# Fitting a minibinder to the IML1 DEP domain

How does a small helical protein grip a surface where aromatic rings and aliphatic side chains lie among charges and exposed backbone? Covering nonpolar groups is generally favorable, but polar groups stripped of water need new partners. This is the problem that the DEP domain of vacuolar membrane-associated protein IML1, from Yarrowia lipolytica, poses for a 93-residue minibinder.

Target sequence: PKGGIRFFDRRWHWKSYPHCFIGQDFVEWLIDNYSDIDTPDEAVAYGNELMKKDFFVHVEDRHAFLDGHYFYQLKS

Starting binder: ESKVVRLARRAMESFAAAPDSTNSKIFFFLVLEGLWPALDPRDPSSRGLRRAIDRSFALAKRYRREGRPMRELARAAIPELDAAVDEYVRLNQ

Folding the sequences together gives this model.
């Protein structure tokens, strides 16, 4: 759909991270798609709530959810 | 069982259990967005699930426009998605 969030495979330092999304892209997607989410700070709060529920993780498990060039994977 | 199937089922379970939860709604649609590119449109075994995902987005847009509650969306979309996942599993065995 228009304004969808991209998922892609990332190679970094000789490692492969399949089906990643970027924190900044997710923030933009949230603001674009949910009328009750208006600012990056609100989007970051929701992202961290999702991580508390174990819905996705930082690819190297080093960061909470952040609005920036950070890579995350969905958890099944 | 593939990651596609596990993610789809978890997303449906979460949304069905708490359809008005903002977190459950976000996870559901985030999973659908992630599954879409993971399902090859040229693969006949993926077509049904891709259609069900597309229809779920269409229903969500319509229900948002009409002001209908998310529990109604869950009741309308999840049975079709669940059936599509089951068929996807059958076709990939």
């Amino acid at each position: 759909p228009k304004g969808g969030i991209r998922f892609f495979d990332r190679r970094w330092h000789w490692k492969s991270y399949p089906h990643c999304f970027i924190g900044q892209d997710f923030v933009e997607w949230l603001i674009d798609n949910y009328s009750d989410i208006d600012t990056p700070d609100e989007a970051v709060a929701y992202g961290n709530e999702l991580m508390k529920k174990d819905f996705f993780v930082h690819v190297e498990d080093r960061h909470a959810f952040l609005d920036g060039h950070y890579f995350y994977q969905l958890k099944s | 069982e593939s990651k596609v199937v596990r993610l789809a089922r978890r997303a449906m379970e979460s949304f069905a259990a708490a359809p008005d939860s903002t977190n459950s709604k976000i996870f559901f649609f985030l999973v659908l967005e992630g599954l879409w590119p993971a399902l090859d449109p040229r693969d006949p075994s993926s077509r049904g699930l891709r259609r069900a995902i597309d229809r779920s987005f269409a229903l969500a847009k319509r229900y948002r426009r009409e002001g209908r509650p998310m529990r109604e969306l869950a009741r309308a979309a999840i049975p079709e998605l669940d059936a599509a996942v089951d068929e996807y599993v059958r076709l990939n065995q």

All structures here are computed, so read each effect on binding as a prediction, not a measurement.

## Trial 1: I26V

Binder I26, in helix 2, nestles among target F26, L30, Y34, Y46 and L50. Would valine make binding worse or better?

Prediction: Far worse, so the starting design stays. Valine loses target Y46, suggesting that this pocket needs isoleucine's extra reach.

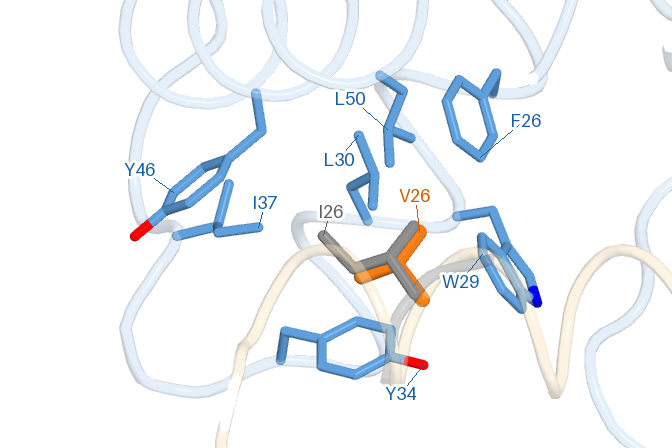
I26V, with the old side chain gray, the new one orange, and target residues including F26, Y34 and Y46 blue. Dashes in these pictures mark polar contacts in a single prediction; the text goes by what most predictions agree on, which may be fewer bonds.

## Trial 2: N23I

Binder N23, in helix 2, rests against target L50 and K53. Does the isoleucine variant lose affinity?

Prediction: No, it gains a great deal and becomes the best design so far. I23 keeps those neighbors and adds target Y46, E49 and F55. A hydrocarbon probably suits these rings and side-chain stems better than a polar amide does.

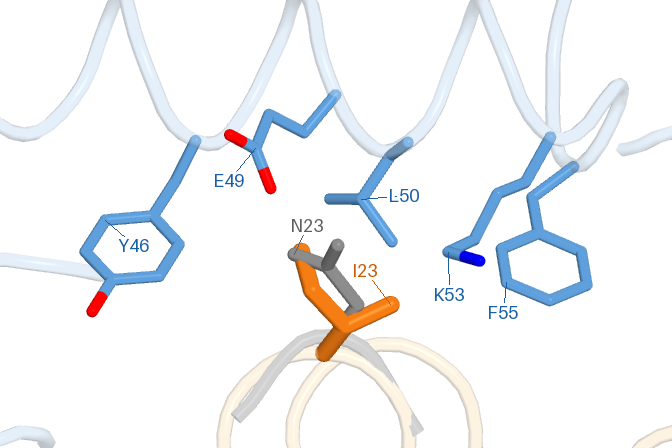
N23I with target Y46, E49, L50, K53 and F55.

## Trial 3: F27Y

Binder F27, in helix 2, leans on target F55. Is the tyrosine variant better, worse, or the same as the best design so far?

Prediction: About the same, and F27 stays. Tyrosine also meets target F55, so its hydroxyl appears to add little.

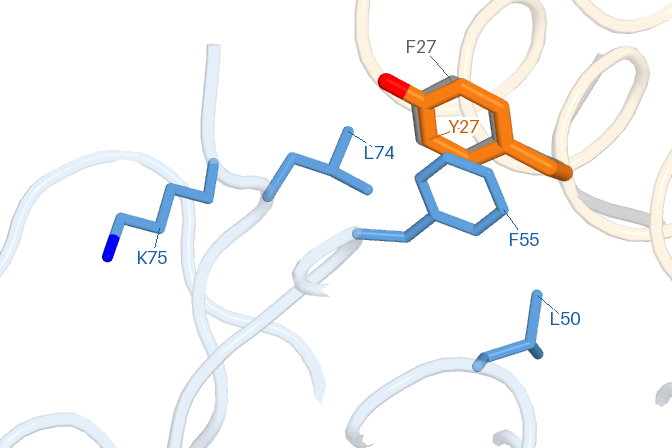
F27Y with target L50, F55, L74 and K75.

## Trial 4: L7P, K25R, E33H, K61R

Binder L7, in helix 1, touches target L74 and S76. In helix 2, K25 makes a backbone hydrogen bond to target Y34, while E33 meets target K2, I5 and W29 and bonds to the G3 backbone. K61, in helix 3, has no lasting contact. Is this variant stronger or weaker?

Prediction: Neither, and it is set aside. P7 keeps only target L74, R25 grazes target Y34 and D36, H33 meets target G4, I5 and W29, and R61 stays free. New contacts with target P1 may offset hydrogen bonds lost along helix 1.

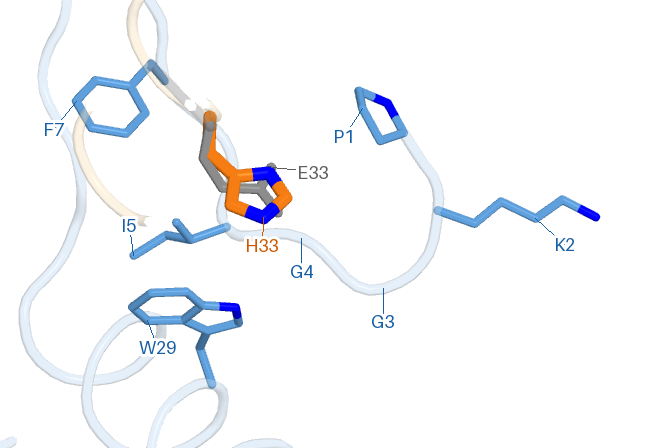
E33H with target G3, G4, I5 and W29.

## Trial 5: I26D

Aspartate replaces binder I26 amid target F26, L30, Y34, Y46 and L50. True or false: this variant and the best design so far bind about equally?

Prediction: False; it binds far worse, and I26 stays. The variant cannot be placed reliably on the target. A likely cause is the cost of burying a charge among nonpolar side chains.

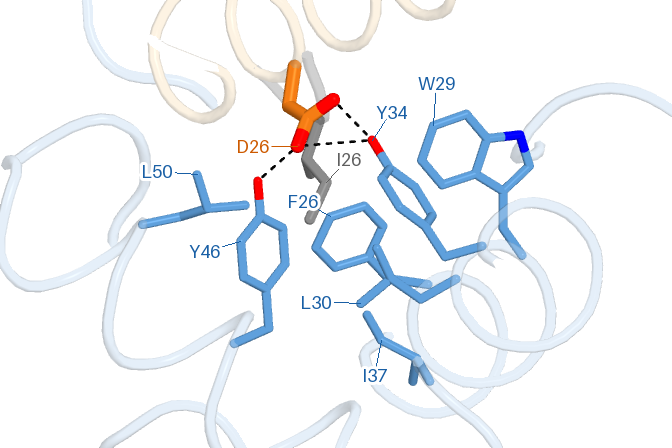
I26D with target F26, L30, Y46 and L50.

## Trial 6: K3L, L7T, E33Y, W36A

In binder helix 1, K3 bonds to the target L74 backbone and L7 touches target L74 and S76. In helix 2, E33 meets target K2, G3, I5 and W29, and W36 meets target K2. Do these replacements give a better, worse or equivalent binder?

Prediction: A far worse binder, so none is kept. L3 touches target S76, T7 bonds to the target K75 backbone, and Y33 spreads onto target G4 and F7. A36 loses contact, and binder K25 nears the like charge of target K2. Lost packing and repulsion may both contribute, but no single replacement can be blamed.

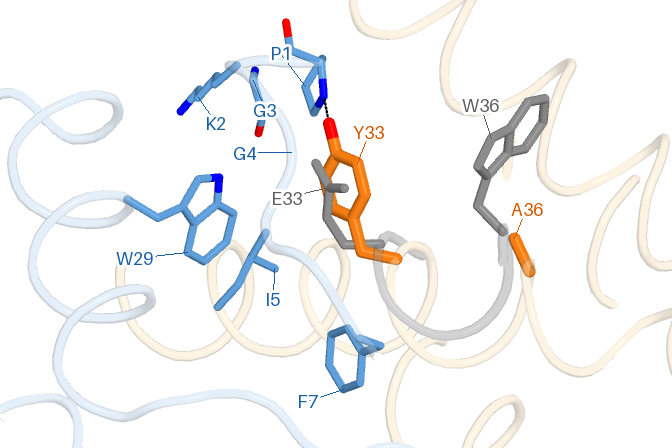
E33Y and W36A with target K2, G3, F7 and W29.

## Trial 7: E33F

Binder E33 bonds to the target G3 backbone and touches target K2, I5 and W29. Would phenylalanine make binding worse or better?

Prediction: Neither, so E33 stays. The ring lies against target G4, I5 and W29, perhaps trading the hydrogen bond for nonpolar contact of similar value.

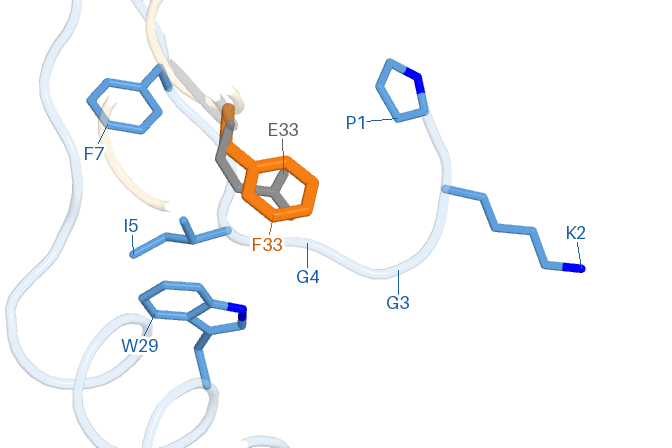
E33F with target G4, I5 and W29.

## Trial 8: E33S, G34A, A38E, R64A

Along binder helix 2, E33 bonds to the target G3 backbone, G34 grazes target F7 and A38 grazes target H19. R64, in helix 3, bonds to the target N33 backbone. Does this variant lose affinity?

Prediction: No, affinity is roughly preserved, though the variant is not adopted. S33 bonds to the target I5 backbone, A34 presses on target F7 and E38 bonds to target H19. Lost contacts at binder position 64 and along helix 1 may cancel these gains.

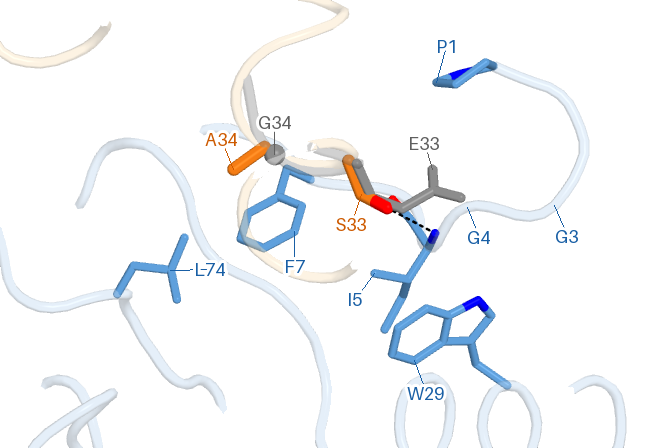
E33S and G34A with target G4, I5 and F7.

## Trial 9: E33S

Serine alone replaces binder E33, the neighbor of target K2, G3, I5 and W29. Is the variant better, worse, or the same as the best design so far?

Prediction: Better, and E33S is carried forward. Serine tucks against target G4, I5 and F7 and bonds to the I5 backbone. A short polar group probably fits this loop more closely than glutamate. Together, its companions in trial 8 apparently mask the benefit.

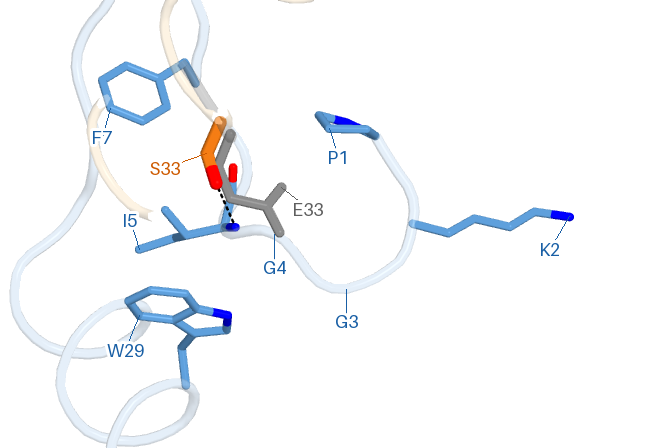
E33S with target G3, G4, I5 and F7.

## Trial 10: W36F

Binder W36 now rests on target P1. Is the phenylalanine variant stronger or weaker?

Prediction: About on par, so W36 stays. F36 also covers target P1, suggesting that a smaller ring suffices against proline.

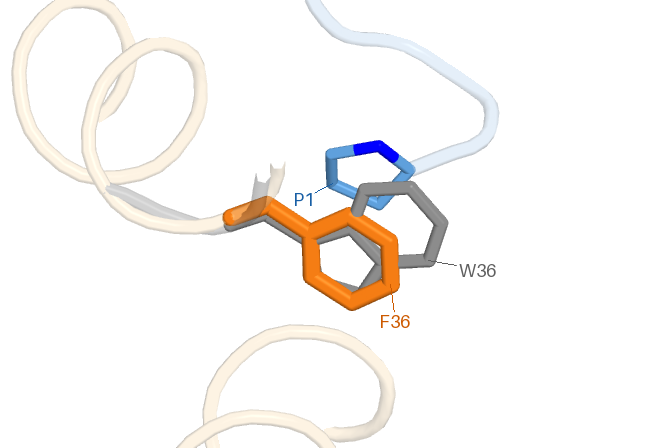
W36F with target P1.

## Trial 11: I26Y

Tyrosine replaces binder I26 in the pocket of target F26, L30, Y34, Y46 and L50. True or false: binding stays about equal?

Prediction: False; it is far worse, and I26 stays. Y26 bonds to target D36 and reaches W29 and I37, but leaves target F26 and L50. The ring seems too large to seat properly, and even a new salt bridge from binder K25 to target D36 does not compensate.

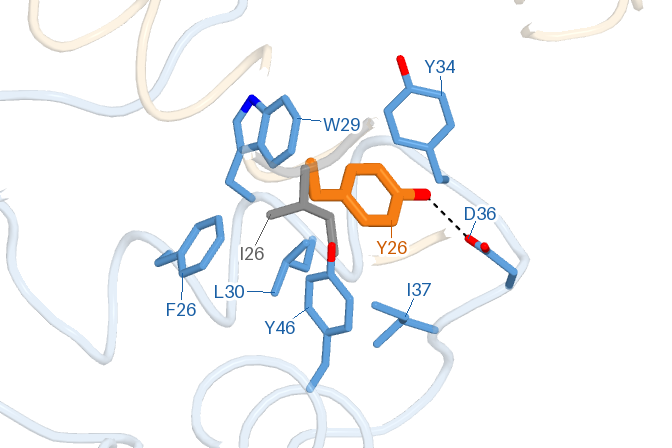
I26Y with target F26, W29, D36 and I37.

## Trial 12: I23L

Binder I23 currently touches target Y46, L50 and K53. Does leucine give a better, worse or equivalent binder?

Prediction: Equivalent, and I23 stays. Leucine keeps these contacts and adds target E49. Nonpolar character appears to matter more here than branching.

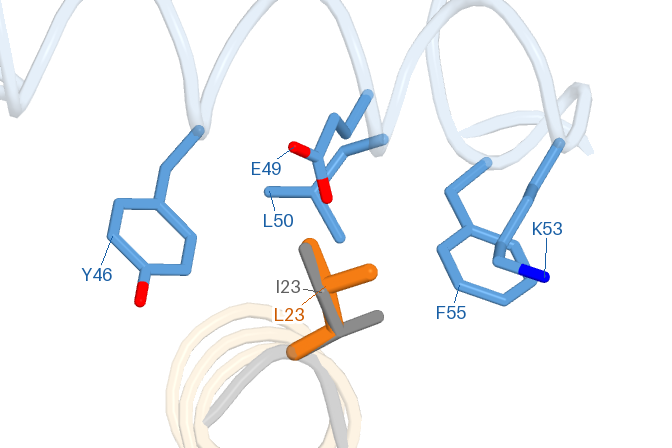
I23L with target Y46, E49, L50 and K53.

## Trial 13: T22S

Binder T22, in helix 2, hydrogen-bonds to target D36 and touches target Y46. Would serine make binding worse or better?

Prediction: Neither, so T22 stays. Serine preserves both interactions, suggesting that threonine's methyl group is dispensable.

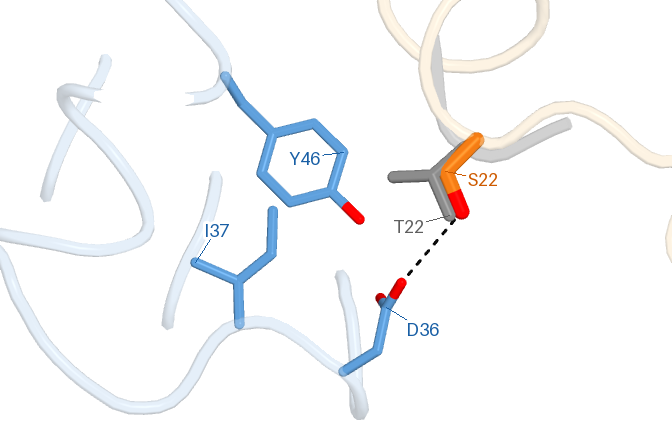
T22S with target D36, I37 and Y46.

## Trial 14: K3Q

Binder K3 now lies against target S76. Does the glutamine variant lose affinity?

Prediction: No, affinity is about the same, and K3 stays. Glutamine only brushes target L74 and S76, so lysine's contact probably contributes little.

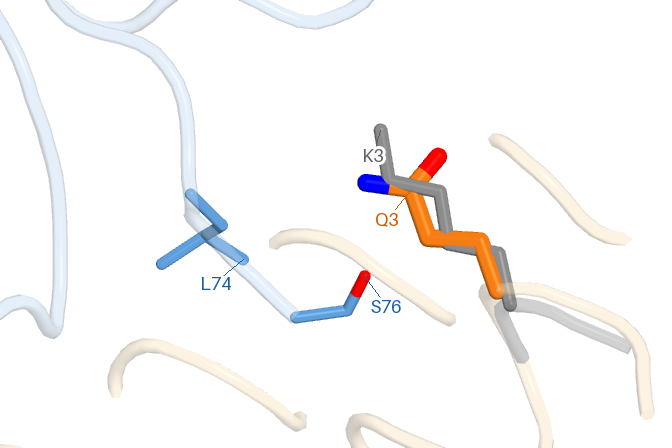
K3Q with target L74 and S76.

## Trial 15: F27Y

With S33 in place, binder F27 still contacts target F55. Is tyrosine now better, worse, or the same?

Prediction: The same again, and F27 stays. The contact with target F55 persists, so either ring seems to serve.

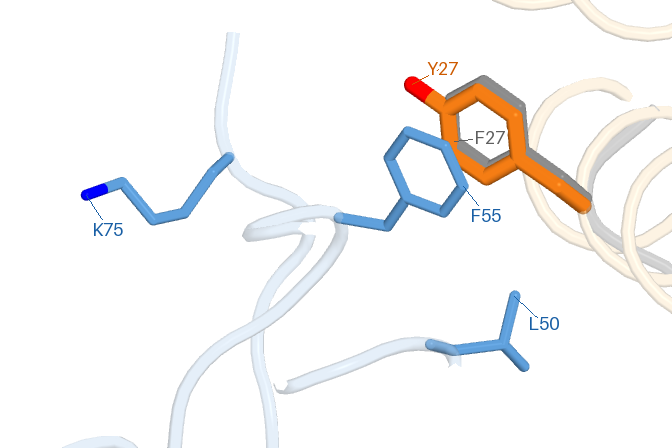
F27Y with target L50, F55 and K75.

## Trial 16: K3E, E13R, K25R, W36Y

Binder K3 touches target S76, K25 skims target Y34 and W36 covers target P1. E13, in helix 1, has no steady partner. Is this variant stronger or weaker than the best design so far?

Prediction: Neither, and it is set aside. E3 bonds to target S76, R25 settles on target Y34, Y36 keeps target P1 and R13 stays free. These positions seem tolerant, although opposing effects could be hidden.

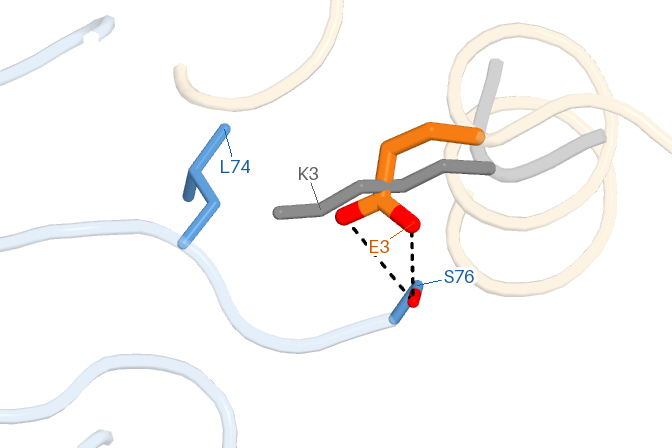
K3E with target L74 and S76.

## Trial 17: S14V, F27Y, L35A, P37Y

Binder S14, in helix 1, and L35, in helix 2, make no lasting target contact. F27 touches target F55, and P37, in helix 2, grazes target F7. True or false: this variant and the best design so far bind about equally?

Prediction: False; it binds slightly better, and all four replacements are carried forward. V14 joins Y27 on target F55, Y37 lies against target P1, R6 and F7, and A35 stays out of contact. The added packing at positions 14 and 37 is a plausible cause, but neither is tested alone.

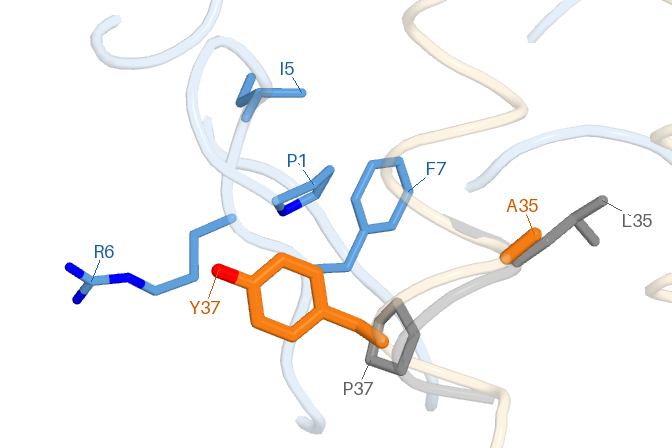
P37Y and L35A with target P1, I5, R6 and F7.

## Trial 18: L30V

Binder L30, in helix 2, reaches target F7, F21, F26, W29, F56 and L74. Does valine give a better, worse or equivalent binder?

Prediction: A slightly worse binder, so leucine stays. Valine retains only target F7 and F26, probably leaving this aromatic pocket underfilled.

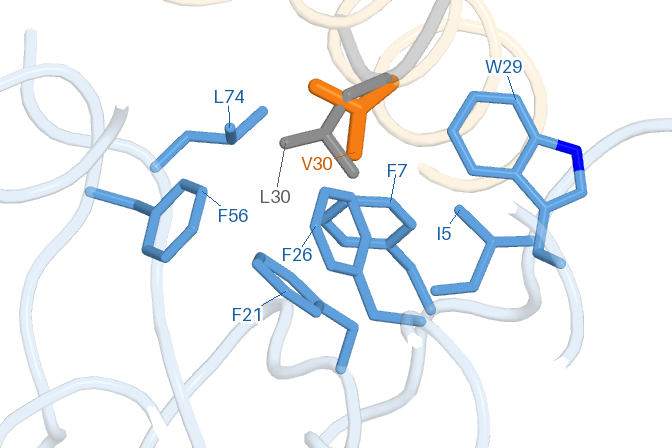
L30V with target F7, F21, F26, W29, F56 and L74.

## The design with S14V, N23I, F27Y, E33S, L35A and P37Y

The best design overall comes from trial 17. It is predicted to bind far better than the start, and its interface is modeled with confidence.

Final binder: ESKVVRLARRAMEVFAAAPDSTISKIYFFLVLSGAWYALDPRDPSSRGLRRAIDRSFALAKRYRREGRPMRELARAAIPELDAAVDEYVRLNQ

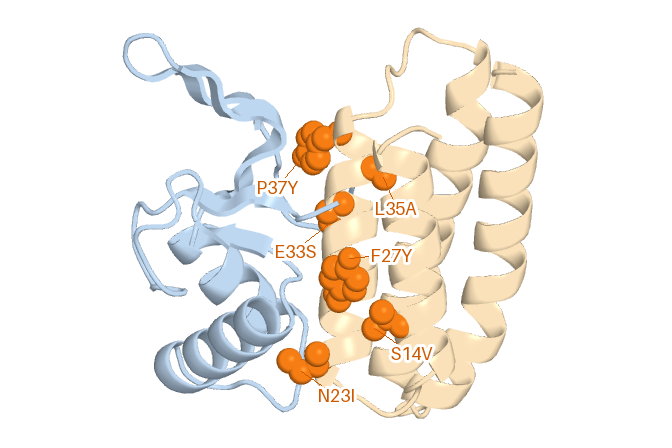
The final complex, with the target pale blue, the binder pale orange, and side chains that differ from the start as orange spheres.

## What this target wants from a binder

The predictions favor a nonpolar face on binder helix 2, sized to the target's pockets. Position 26 is the most demanding of those tried, with isoleucine far ahead of smaller valine, charged aspartate and bulky tyrosine. Position 23 takes isoleucine or leucine, position 30 slightly prefers leucine to valine, and position 27 accepts phenylalanine or tyrosine against target F55.

Around this core, the predictions favor serine at binder position 33, where it bonds to the target I5 backbone. An aromatic ring at 36 covers target P1, a small hydroxyl side chain at 22 pairs with target D36, and valine at 14 and tyrosine at 37 may add a little. The modeled results argue against asparagine at 23, against shortening 26 or 30, and against giving up the fit at 26 for extra polar contacts around the pocket.